A protein surface built largely of helices sets greasy side chains among charged and polar ones, and a binder has to cover the former without depriving the latter of water or hydrogen-bonding partners. Here that problem was posed by a putative conjugative transposon protein from the Terrabacteria group, and the binder was a 125-residue nanobody. All structures and changes in binding were computed, not measured.

Target sequence: MRRYLFDEHTIIANKTLAKEIGLNEALILQQINYWIEINKKTGKNFYEGRYWAYNSIRSWRENDFDYMSLDTVKRTFVKLEKQGYLISGNFNKDPRDKTKWYTIDEEKLFELYEKI

Starting nanobody: QVQLQESGGGLVQPGGSLRLSCAASGLTSSIVAMGWFRQAPGKEREFVAMILSRNGRTDYADSVKGRFTISRDNGKNTVYLQMDSLKPEDTAVYYCAAIINTGYILGFVNLENSWGQGTQVTVSS

Modelled complex:
Amino acid sequence: MRRYLFDEHTIIANKTLAKEIGLNEALILQQINYWIEINKKTGKNFYEGRYWAYNSIRSWRENDFDYMSLDTVKRTFVKLEKQGYLISGNFNKDPRDKTKWYTIDEEKLFELYEKI
Amino acid sequence: QVQLQESGGGLVQPGGSLRLSCAASGLTSSIVAMGWFRQAPGKEREFVAMILSRNGRTDYADSVKGRFTISRDNGKNTVYLQMDSLKPEDTAVYYCAAIINTGYILGFVNLENSWGQGTQVTVSS
């Protein structure tokens, strides 16, 4: 018999991080870190001395954050950029493609952890 | 600990095909992804392909897209690399890799690689 409350679809947020930056912010930042860490292991998406994650906001919502509305995902990305935890860029081969690339400002994140 | 055992390398003519296999054993529940890297003489080890354990999504290096296919068995502890339309520049030692979740620090994942011993693939006329 499966345990319905602990099915494989569980979303896990770090409580300390969520308290400091917000729940949606913590969830999004954690998931972007997950992809960045995988890219570090594969060598993919390395530009300007950093590893990046690439997706449209719609793709982020559909693939990683389907438990949030598209508007919530969009606003959370904007907030994380404004707070300085996310850095955006554009390394698209087609210059007409305006889809953003994201990485984490590890120095800013490190400063946050030292205050906790 | 995760142990990886590759097989299936060999000598093949340009345009030919090979199929590599990699079986994982040990603490396989910690595996986030399995895949393949390769290293040609005098070059750095480079990514070839991977498959995610959770949902089976795949990713490939640009140099092999459309020619190589990564897959896994229904037990999810054995992965395969089907290599078609092989070129001399694909000549390398191919290493099976597992990306291992070793824990979290404040919600951020720590990942490490586990490596097989490697299998030689030679593409020559």
């Amino acid at each position: 018999m499966r345990r319905y409350l602990f099915d494989e679809h569980t979303i896990i947020a770090n409580k300390t991080l969520a308290k400091e930056i917000g729940l949606n912010e913590a969830l999004i930042l954690q998931q972007i870190n997950y992809w960045i860490e995988i890219n570090k292991k594969t060598g993919k998406n390395f530009y300007e001395g950093r590893y990046w994650a690439y997706n449209s906001i719609r793709s982020w919502r559909e693939n990683d954050f389907d438990y949030m509305s598209l508007d919530t995902v969009k606003r959370t990305f904007v907030k994380l950029e404004k707070q300085g935890y996310l850095i955006s860029g554009n390394f698209n081969k087609d210059p007409r493609d305006k889809t953003k690339w994201y990485t984490i400002d590890e120095e800013k994140l490190f400063e946050l952890y030292e205050k906790i | 600990q995760v142990q990886l055992q590759e097989s299936g390398g060999g000598l093949v003519q340009p345009g030919g095909s090979l199929r590599l296999s990699c079986a994982a054993s040990g603490l396989t529940s910690s595996i986030v992804a399995m895949g393949w890297f390769r290293q040609a003489p005098g070059k750095e080890r480079e990514f070839v392909a991977m498959i995610l354990s959770r949902n089976g999504r795949t990713d490939y290096a640009d140099s092999v897209k459309g020619r190589f296919t990564i897959s896994r068995d229904n037990g999810k502890n054995t992965v395969y690399l089907q290599m078609d339309s092989l070129k001399p520049e694909d000549t390398a030692v191919y290493y099976c890799a597992a990306i291992i979740n070793t824990g979290y620090i404040l919600g951020f994942v720590n990942l490490e690689n586990s490596w097989g011993q490697g299998t030689q693939v030679t593409v020559s006329s």

Numbering runs sequentially along each chain and follows no antibody convention. A script made each candidate by changing the best design so far, called the template. Every change was in the nanobody, whose binding loops are CDR1, CDR2 and CDR3.

By the model's reckoning, the Thr102→Ile + Leu106→Phe candidate was a weaker binder than the starting template. Position 102 of CDR3 had no steady contact in either form. The phenylalanine at 106 lay against target Tyr113, as leucine had, but nearby binder Phe108 lost target Leu17, Leu29 and Gln30. The bulkier ring may have displaced its neighbor, although the paired changes left this uncertain.

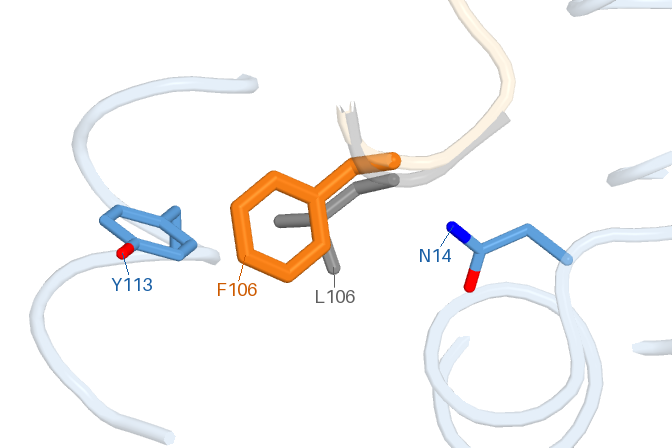
Leu106→Phe beside target Asn14 and Tyr113, with the old side chain gray, the new one orange and target residues blue. Here and below, any dashes link polar atoms that lie close in one sampled model; only those that persist from model to model count as bonds in the text.

When Phe108→Tyr + Asn113→Leu was evaluated, the prediction was looser binding. Binder Phe108 had nestled among target Leu17, Leu29, Gln30, Asn33, Leu109 and Tyr113. Of these, tyrosine kept only Asn33, while reaching target Glu106, which suggests that its hydroxyl suited the leucine-lined pocket poorly. Binder Leu113 rested on target Lys41 and CDR2 gained polar contacts, but binder Ile99 and Leu106 lost their packing.

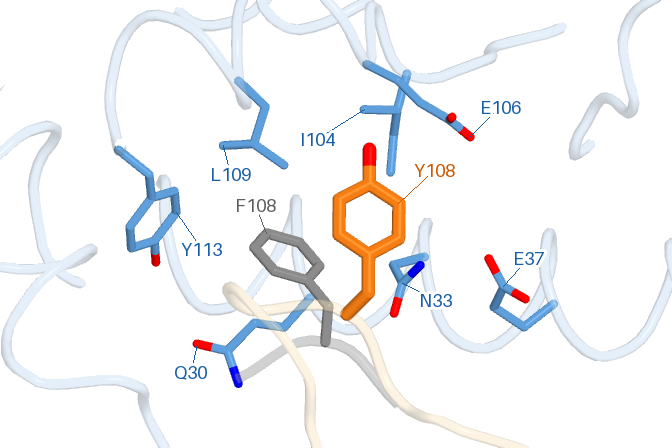
Phe108→Tyr among target residues including Gln30, Asn33, Glu106, Leu109 and Tyr113.

For Leu106→Gly, the computed verdict was detrimental. Removing this CDR3 side chain ended its contact with target Tyr113, and binder Phe108 again left target Leu17, Leu29 and Gln30. The leucine therefore seemed both to cover the target and to help seat the neighboring ring.

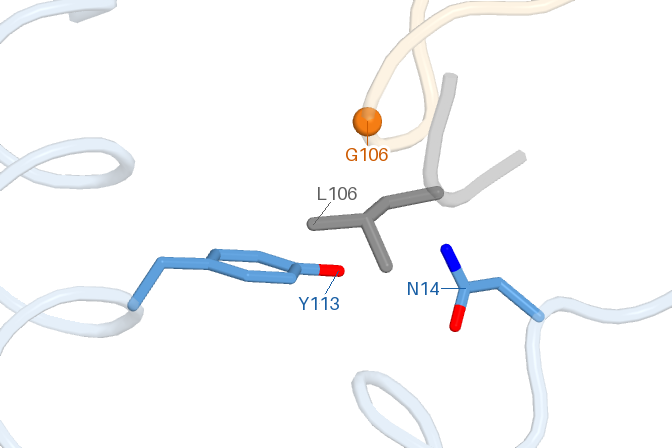
Leu106→Gly with target Asn14 and Tyr113.

After Asn113→Trp, the predicted affinity was far lower. This CDR3 asparagine had only grazed target Lys41, whereas tryptophan leaned on it and the whole pose shifted. Binder Phe47 lost target Thr42, binder Met50 lost target Ile38, and the backbone hydrogen bond from binder Tyr60 to target Lys44 disappeared. Making room for the indole apparently cost more than the new contacts returned.

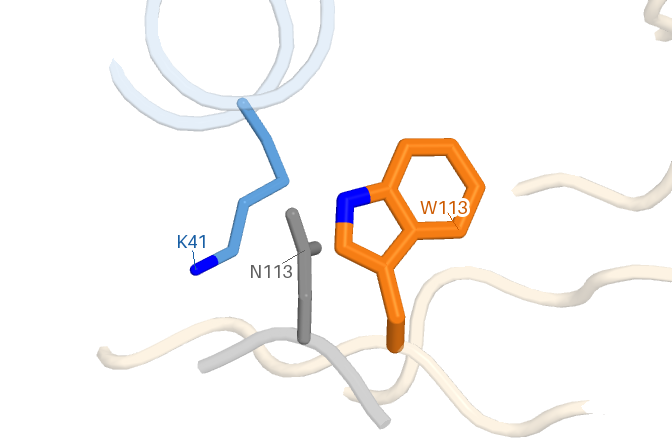
Asn113→Trp beside target Lys41.

Computationally, the nanobody carrying Arg54→Trp + Gly107→Arg bound much less favorably than the template. In CDR2, tryptophan reached target Tyr34, where arginine had held no steady contact. In CDR3, Gly107 had brushed target Asn14 and Gln30; its replacement lay on target Tyr113, which binder Leu106 relinquished, and binder Phe108 lost target Leu29 and Gln30. Crowding in CDR3 was a plausible cause, but neither change was tested alone.

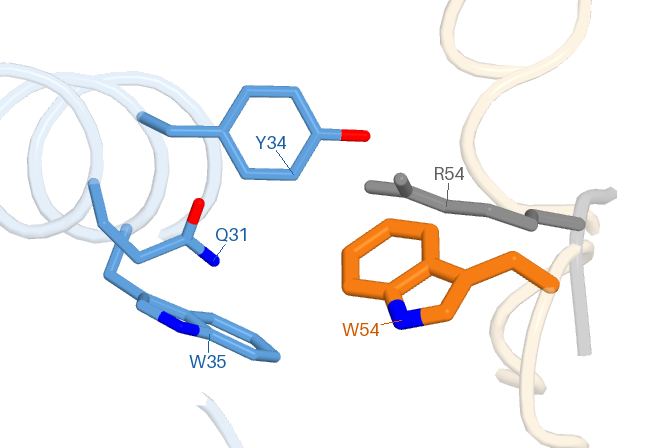
Arg54→Trp with target Gln31, Tyr34 and Trp35.

The model reckoned the Asn110→Arg candidate a stronger binder, and it became the template. Neither residue at this CDR3 position touched the target steadily, so the contacts did not explain the gain. An effect on loop shape or longer-range electrostatics was possible.

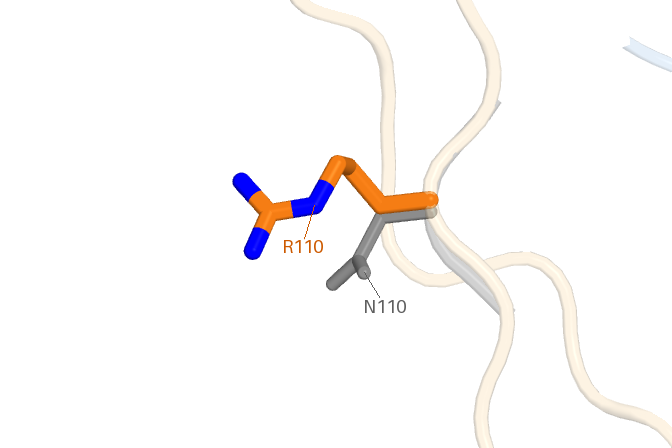
Asn110→Arg, with no target residue close enough to be drawn.

Thr102→Ile was evaluated next, and the candidate was predicted to bind about as tightly as the template, which was retained. Position 102 again made no lasting contact in either form. This pointed to Leu106→Phe as the likelier liability in the first candidate, although the templates differed at position 110.

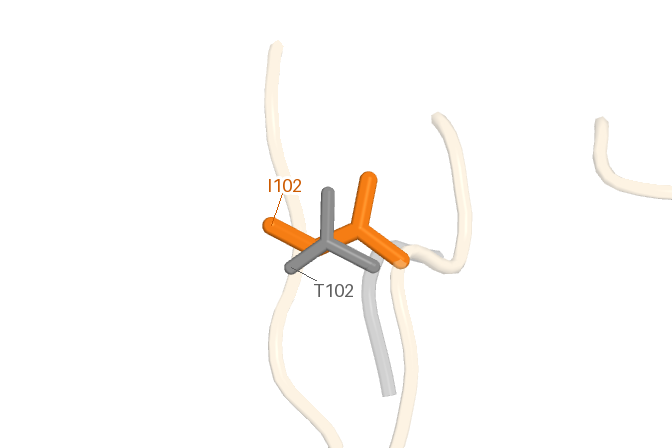
Thr102→Ile, with no target residue near enough to appear.

The computed verdict on Gly107→Ser + Glu112→Trp was strongly detrimental. Both CDR3 residues had only skimmed the target, glycine at Asn14 and Gln30 and glutamate at Lys41. The candidate could not be placed reliably, so there were no new contacts to interpret. Losing glycine's backbone freedom or adding tryptophan's bulk might have been responsible.

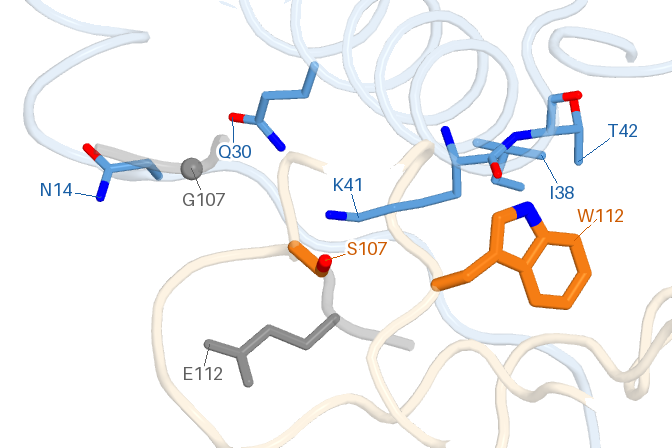
Gly107→Ser + Glu112→Trp laid onto the template's pose, with target Asn14, Gln30, Ile38, Lys41 and Thr42.

After Leu106→Gly + Phe108→Asp, the modelled affinity fell sharply. Position 106 exchanged packing against target Thr16 and Tyr113 for a backbone hydrogen bond to target Asn14. Aspartate kept only a glancing contact with target Asn33, and binder Val109 lost its backbone hydrogen bond to that residue. A small carboxylate is costly to strip of water, and was probably a poor substitute for a ring among leucines.

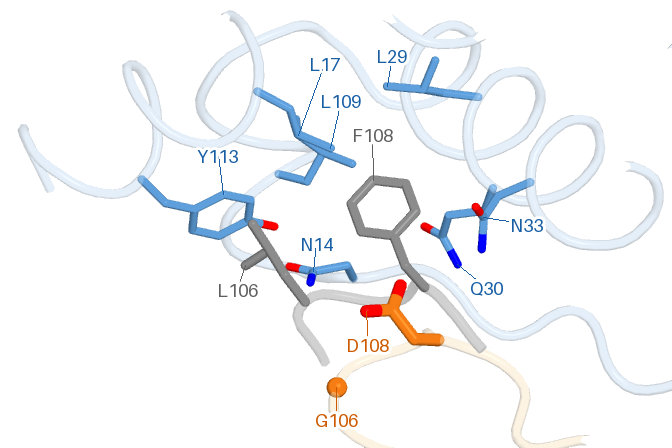
Leu106→Gly + Phe108→Asp with target residues including Asn14, Leu17, Leu29, Asn33 and Tyr113.

In the computation, Arg54→Ser + Val109→Pro bound far less favorably than the template. Serine gave up the CDR2 arginine's contact with target His9. Valine in CDR3 had fitted against target Tyr34 and Glu37 and hydrogen-bonded through its backbone to target Asn33; proline scarcely met Asn33 and Glu37. Proline lacks an amide hydrogen and constrains the backbone, which could explain the loss, though its share was not isolated.

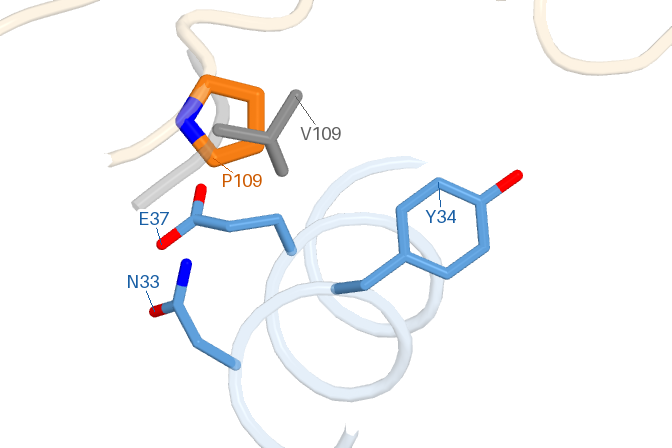
Val109→Pro beside target Asn33, Tyr34 and Glu37.

By the model's estimate, Leu106→Met gave about as good a binder as the template, and leucine was kept. Leucine had touched target Thr16 and Tyr113, while methionine touched target Tyr113 and Ile116. A flexible hydrophobic chain of similar size seemed able to serve where glycine, and probably phenylalanine, could not.

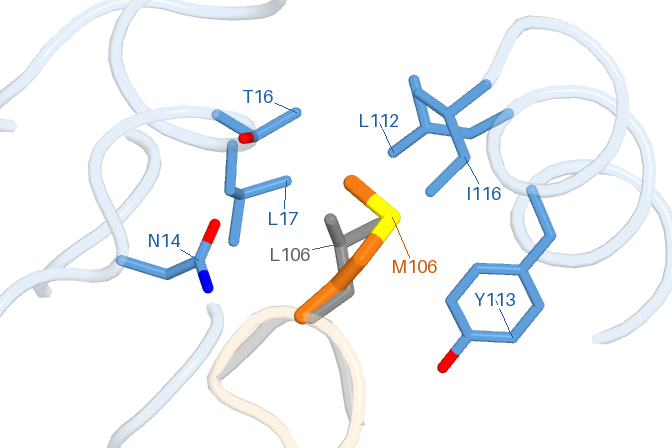
Leu106→Met among target residues including Thr16, Tyr113 and Ile116.

With Leu52→Ile + Phe108→His under evaluation, much looser binding was predicted. The CDR2 isoleucine kept target Trp35 and added target Ile38. Histidine stayed against target Asn33 and Leu109 and hydrogen-bonded to target Glu106, but abandoned target Leu17, Leu29 and Gln30. As with tyrosine, a more polar ring had traded the pocket's depth for the glutamate, a likely cause of the decline even though position 52 could have contributed.

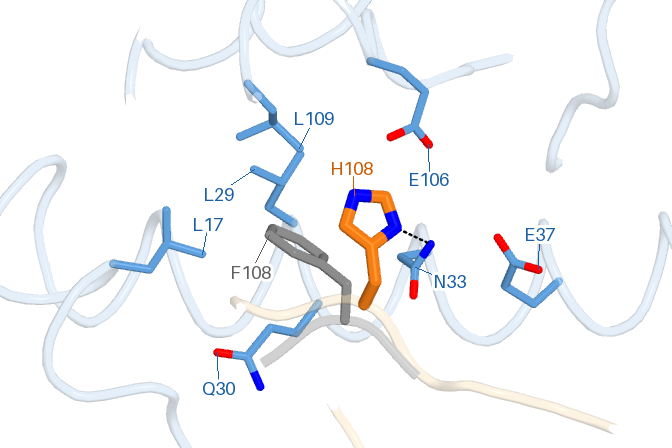
Phe108→His among target residues including Leu17, Leu29, Asn33, Glu106 and Leu109.

For Gly107→Arg + Leu111→Met, the model's verdict was severely detrimental. Methionine preserved the CDR3 leucine's contacts with target Glu37, Ile38 and Lys41, including the backbone hydrogen bond to Lys41, and added target Tyr34. Arginine again settled on target Tyr113 as binder Leu106 left it, and binder Phe108 lost target Leu17 and Leu29. The recurrence cast suspicion mainly on the arginine.

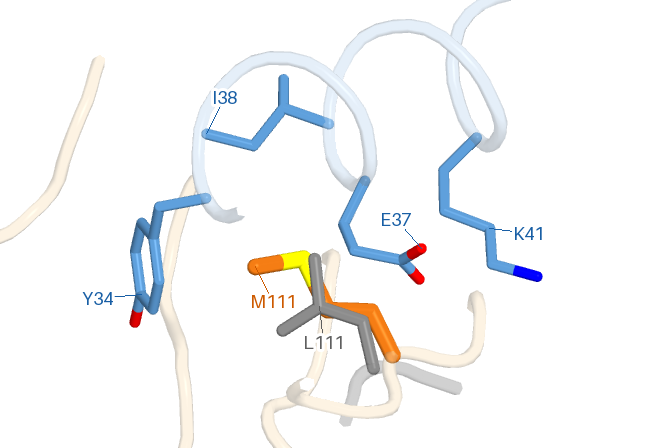
Leu111→Met with target Tyr34, Glu37, Ile38 and Lys41.

After Asn55→Asp + Tyr104→Glu, the predicted affinity was higher, and both changes joined Arg110 in the template. Neither position, in CDR2 and CDR3 respectively, held a steady contact before or after, but binder Arg54 gained a hydrogen bond to target Gln31. The new carboxylates may have adjusted the loops or complemented the target's lysines at a distance; their contributions could not be separated.

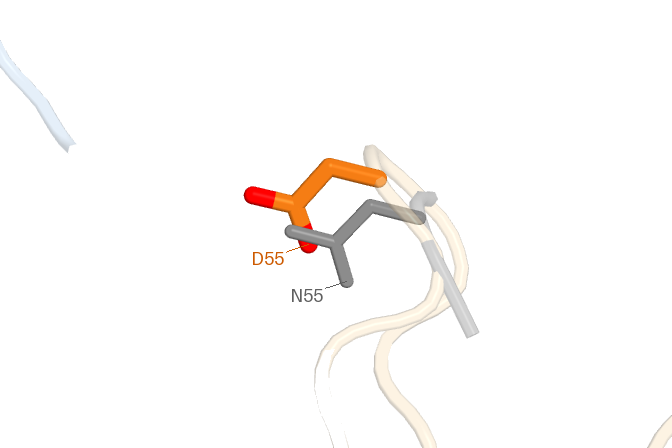
Asn55→Asp, with no target residue close enough to be shown.

Computationally, the candidate carrying Val32→Ile + Ile105→Arg bound comparably to the template and was not adopted. Isoleucine in CDR1 covered target Tyr34 and Ile38 as valine had. Arginine in CDR3 maintained the contact with target Tyr113, perhaps through its methylene chain. Binder Arg54 lost the hydrogen bond to target Gln31, suggesting that this bond was dispensable or its loss offset.

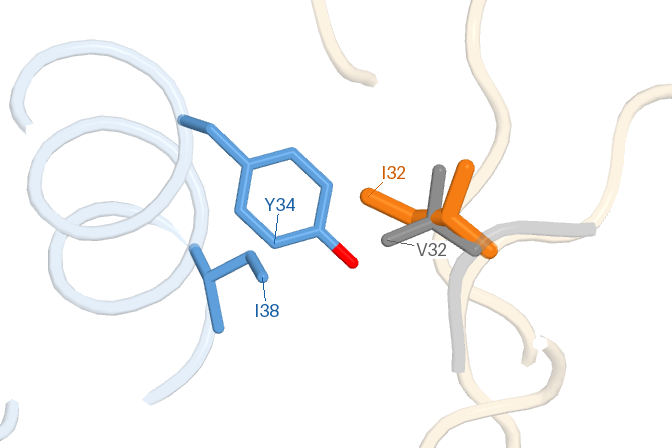
Val32→Ile beside target Tyr34 and Ile38.

As the model reckoned it, Val32→Ile + Ile99→Arg made a far weaker binder. In the template, binder Val32 met target Tyr34 and Ile38, and Ile99 of CDR3 lay against target Lys41; the candidate yielded no trustworthy pose. Since Val32→Ile had been tolerated in another pairing, the likelier fault was arginine, which would bring a positive charge beside that lysine.

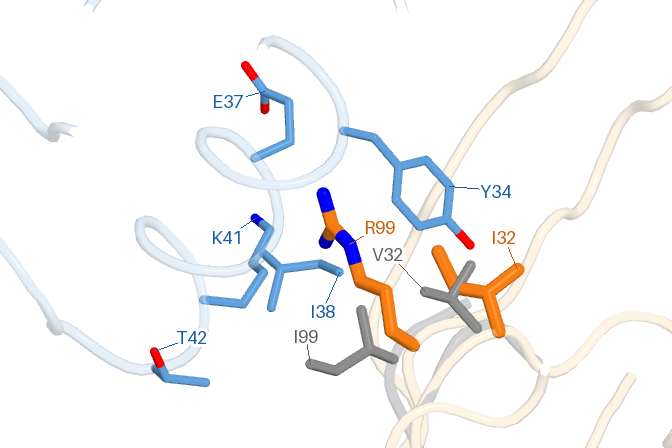
Val32→Ile + Ile99→Arg laid onto the template's pose, with target Tyr34, Glu37, Ile38, Lys41 and Thr42.

Leu106→Gly was evaluated again, now on the updated template, and was predicted to bind far more loosely. Leucine had spanned target Thr16, Tyr113 and Ile116. Glycine hardly reached Tyr113, and binder Ile105 lost its hold on that tyrosine too. The penalty exceeded that in the starting design, perhaps because more packing now depended on the leucine.

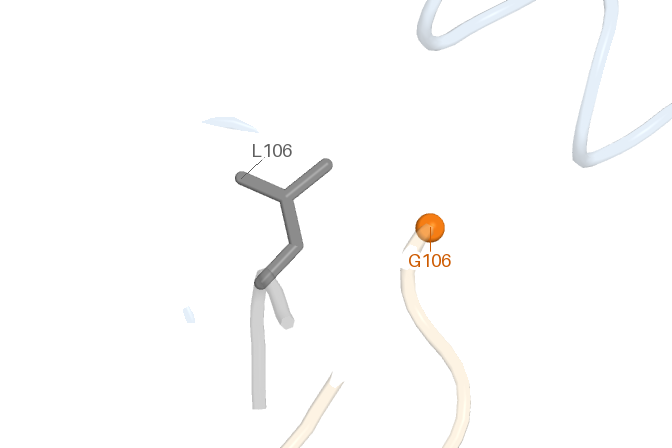
Leu106→Gly with the old binder laid onto the new pose and no target residue close enough to be drawn.

The best design overall carried Asn55→Asp + Tyr104→Glu + Asn110→Arg. It was predicted to bind better than the starting nanobody, and its interface was modelled with confidence.

Final nanobody: QVQLQESGGGLVQPGGSLRLSCAASGLTSSIVAMGWFRQAPGKEREFVAMILSRDGRTDYADSVKGRFTISRDNGKNTVYLQMDSLKPEDTAVYYCAAIINTGEILGFVRLENSWGQGTQVTVSS

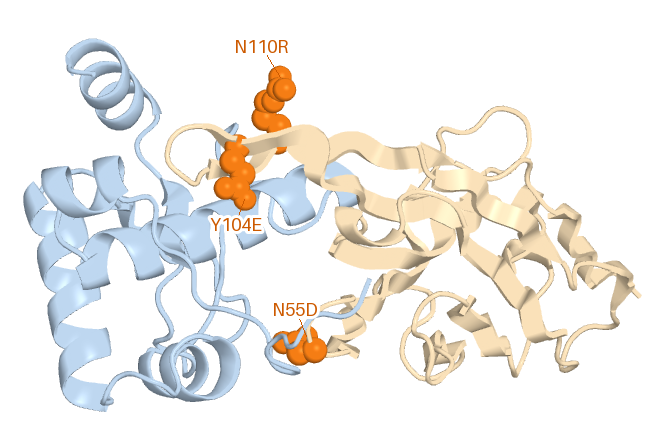
The whole final complex, with the target pale blue, the binder pale orange and side chains that differ from the start as orange spheres.

The predictions favored an interface carried by a largely hydrophobic stretch of CDR3. They preferred phenylalanine at binder position 108, among target Leu17, Leu29 and Leu109, with leucine or methionine at 106 against target Tyr113 and glycine between them. Binder Val109 and Leu111 added nonpolar packing and backbone hydrogen bonds to target Asn33 and Lys41, with the uncharged binder Ile99 beside that lysine. Around this core, binder Val32, Met50 and Leu52 covered the patch of target Tyr34, Trp35 and Ile38. Binder Arg57 and Asp59 formed salt bridges with target Asp64 and Lys44, though neither was varied.

The changes to avoid, several inferred only from pairs, were polar residues at binder position 108, glycine or an aromatic ring at 106, a side chain at 107, proline at 109, a positive charge at 99 and tryptophan at 113. New contacts counted for little when established ones were lost. What the predictions favored was an undisturbed core, together with charged side chains at positions lacking steady target contact: arginine at 110, and aspartate at 55 paired with glutamate at 104.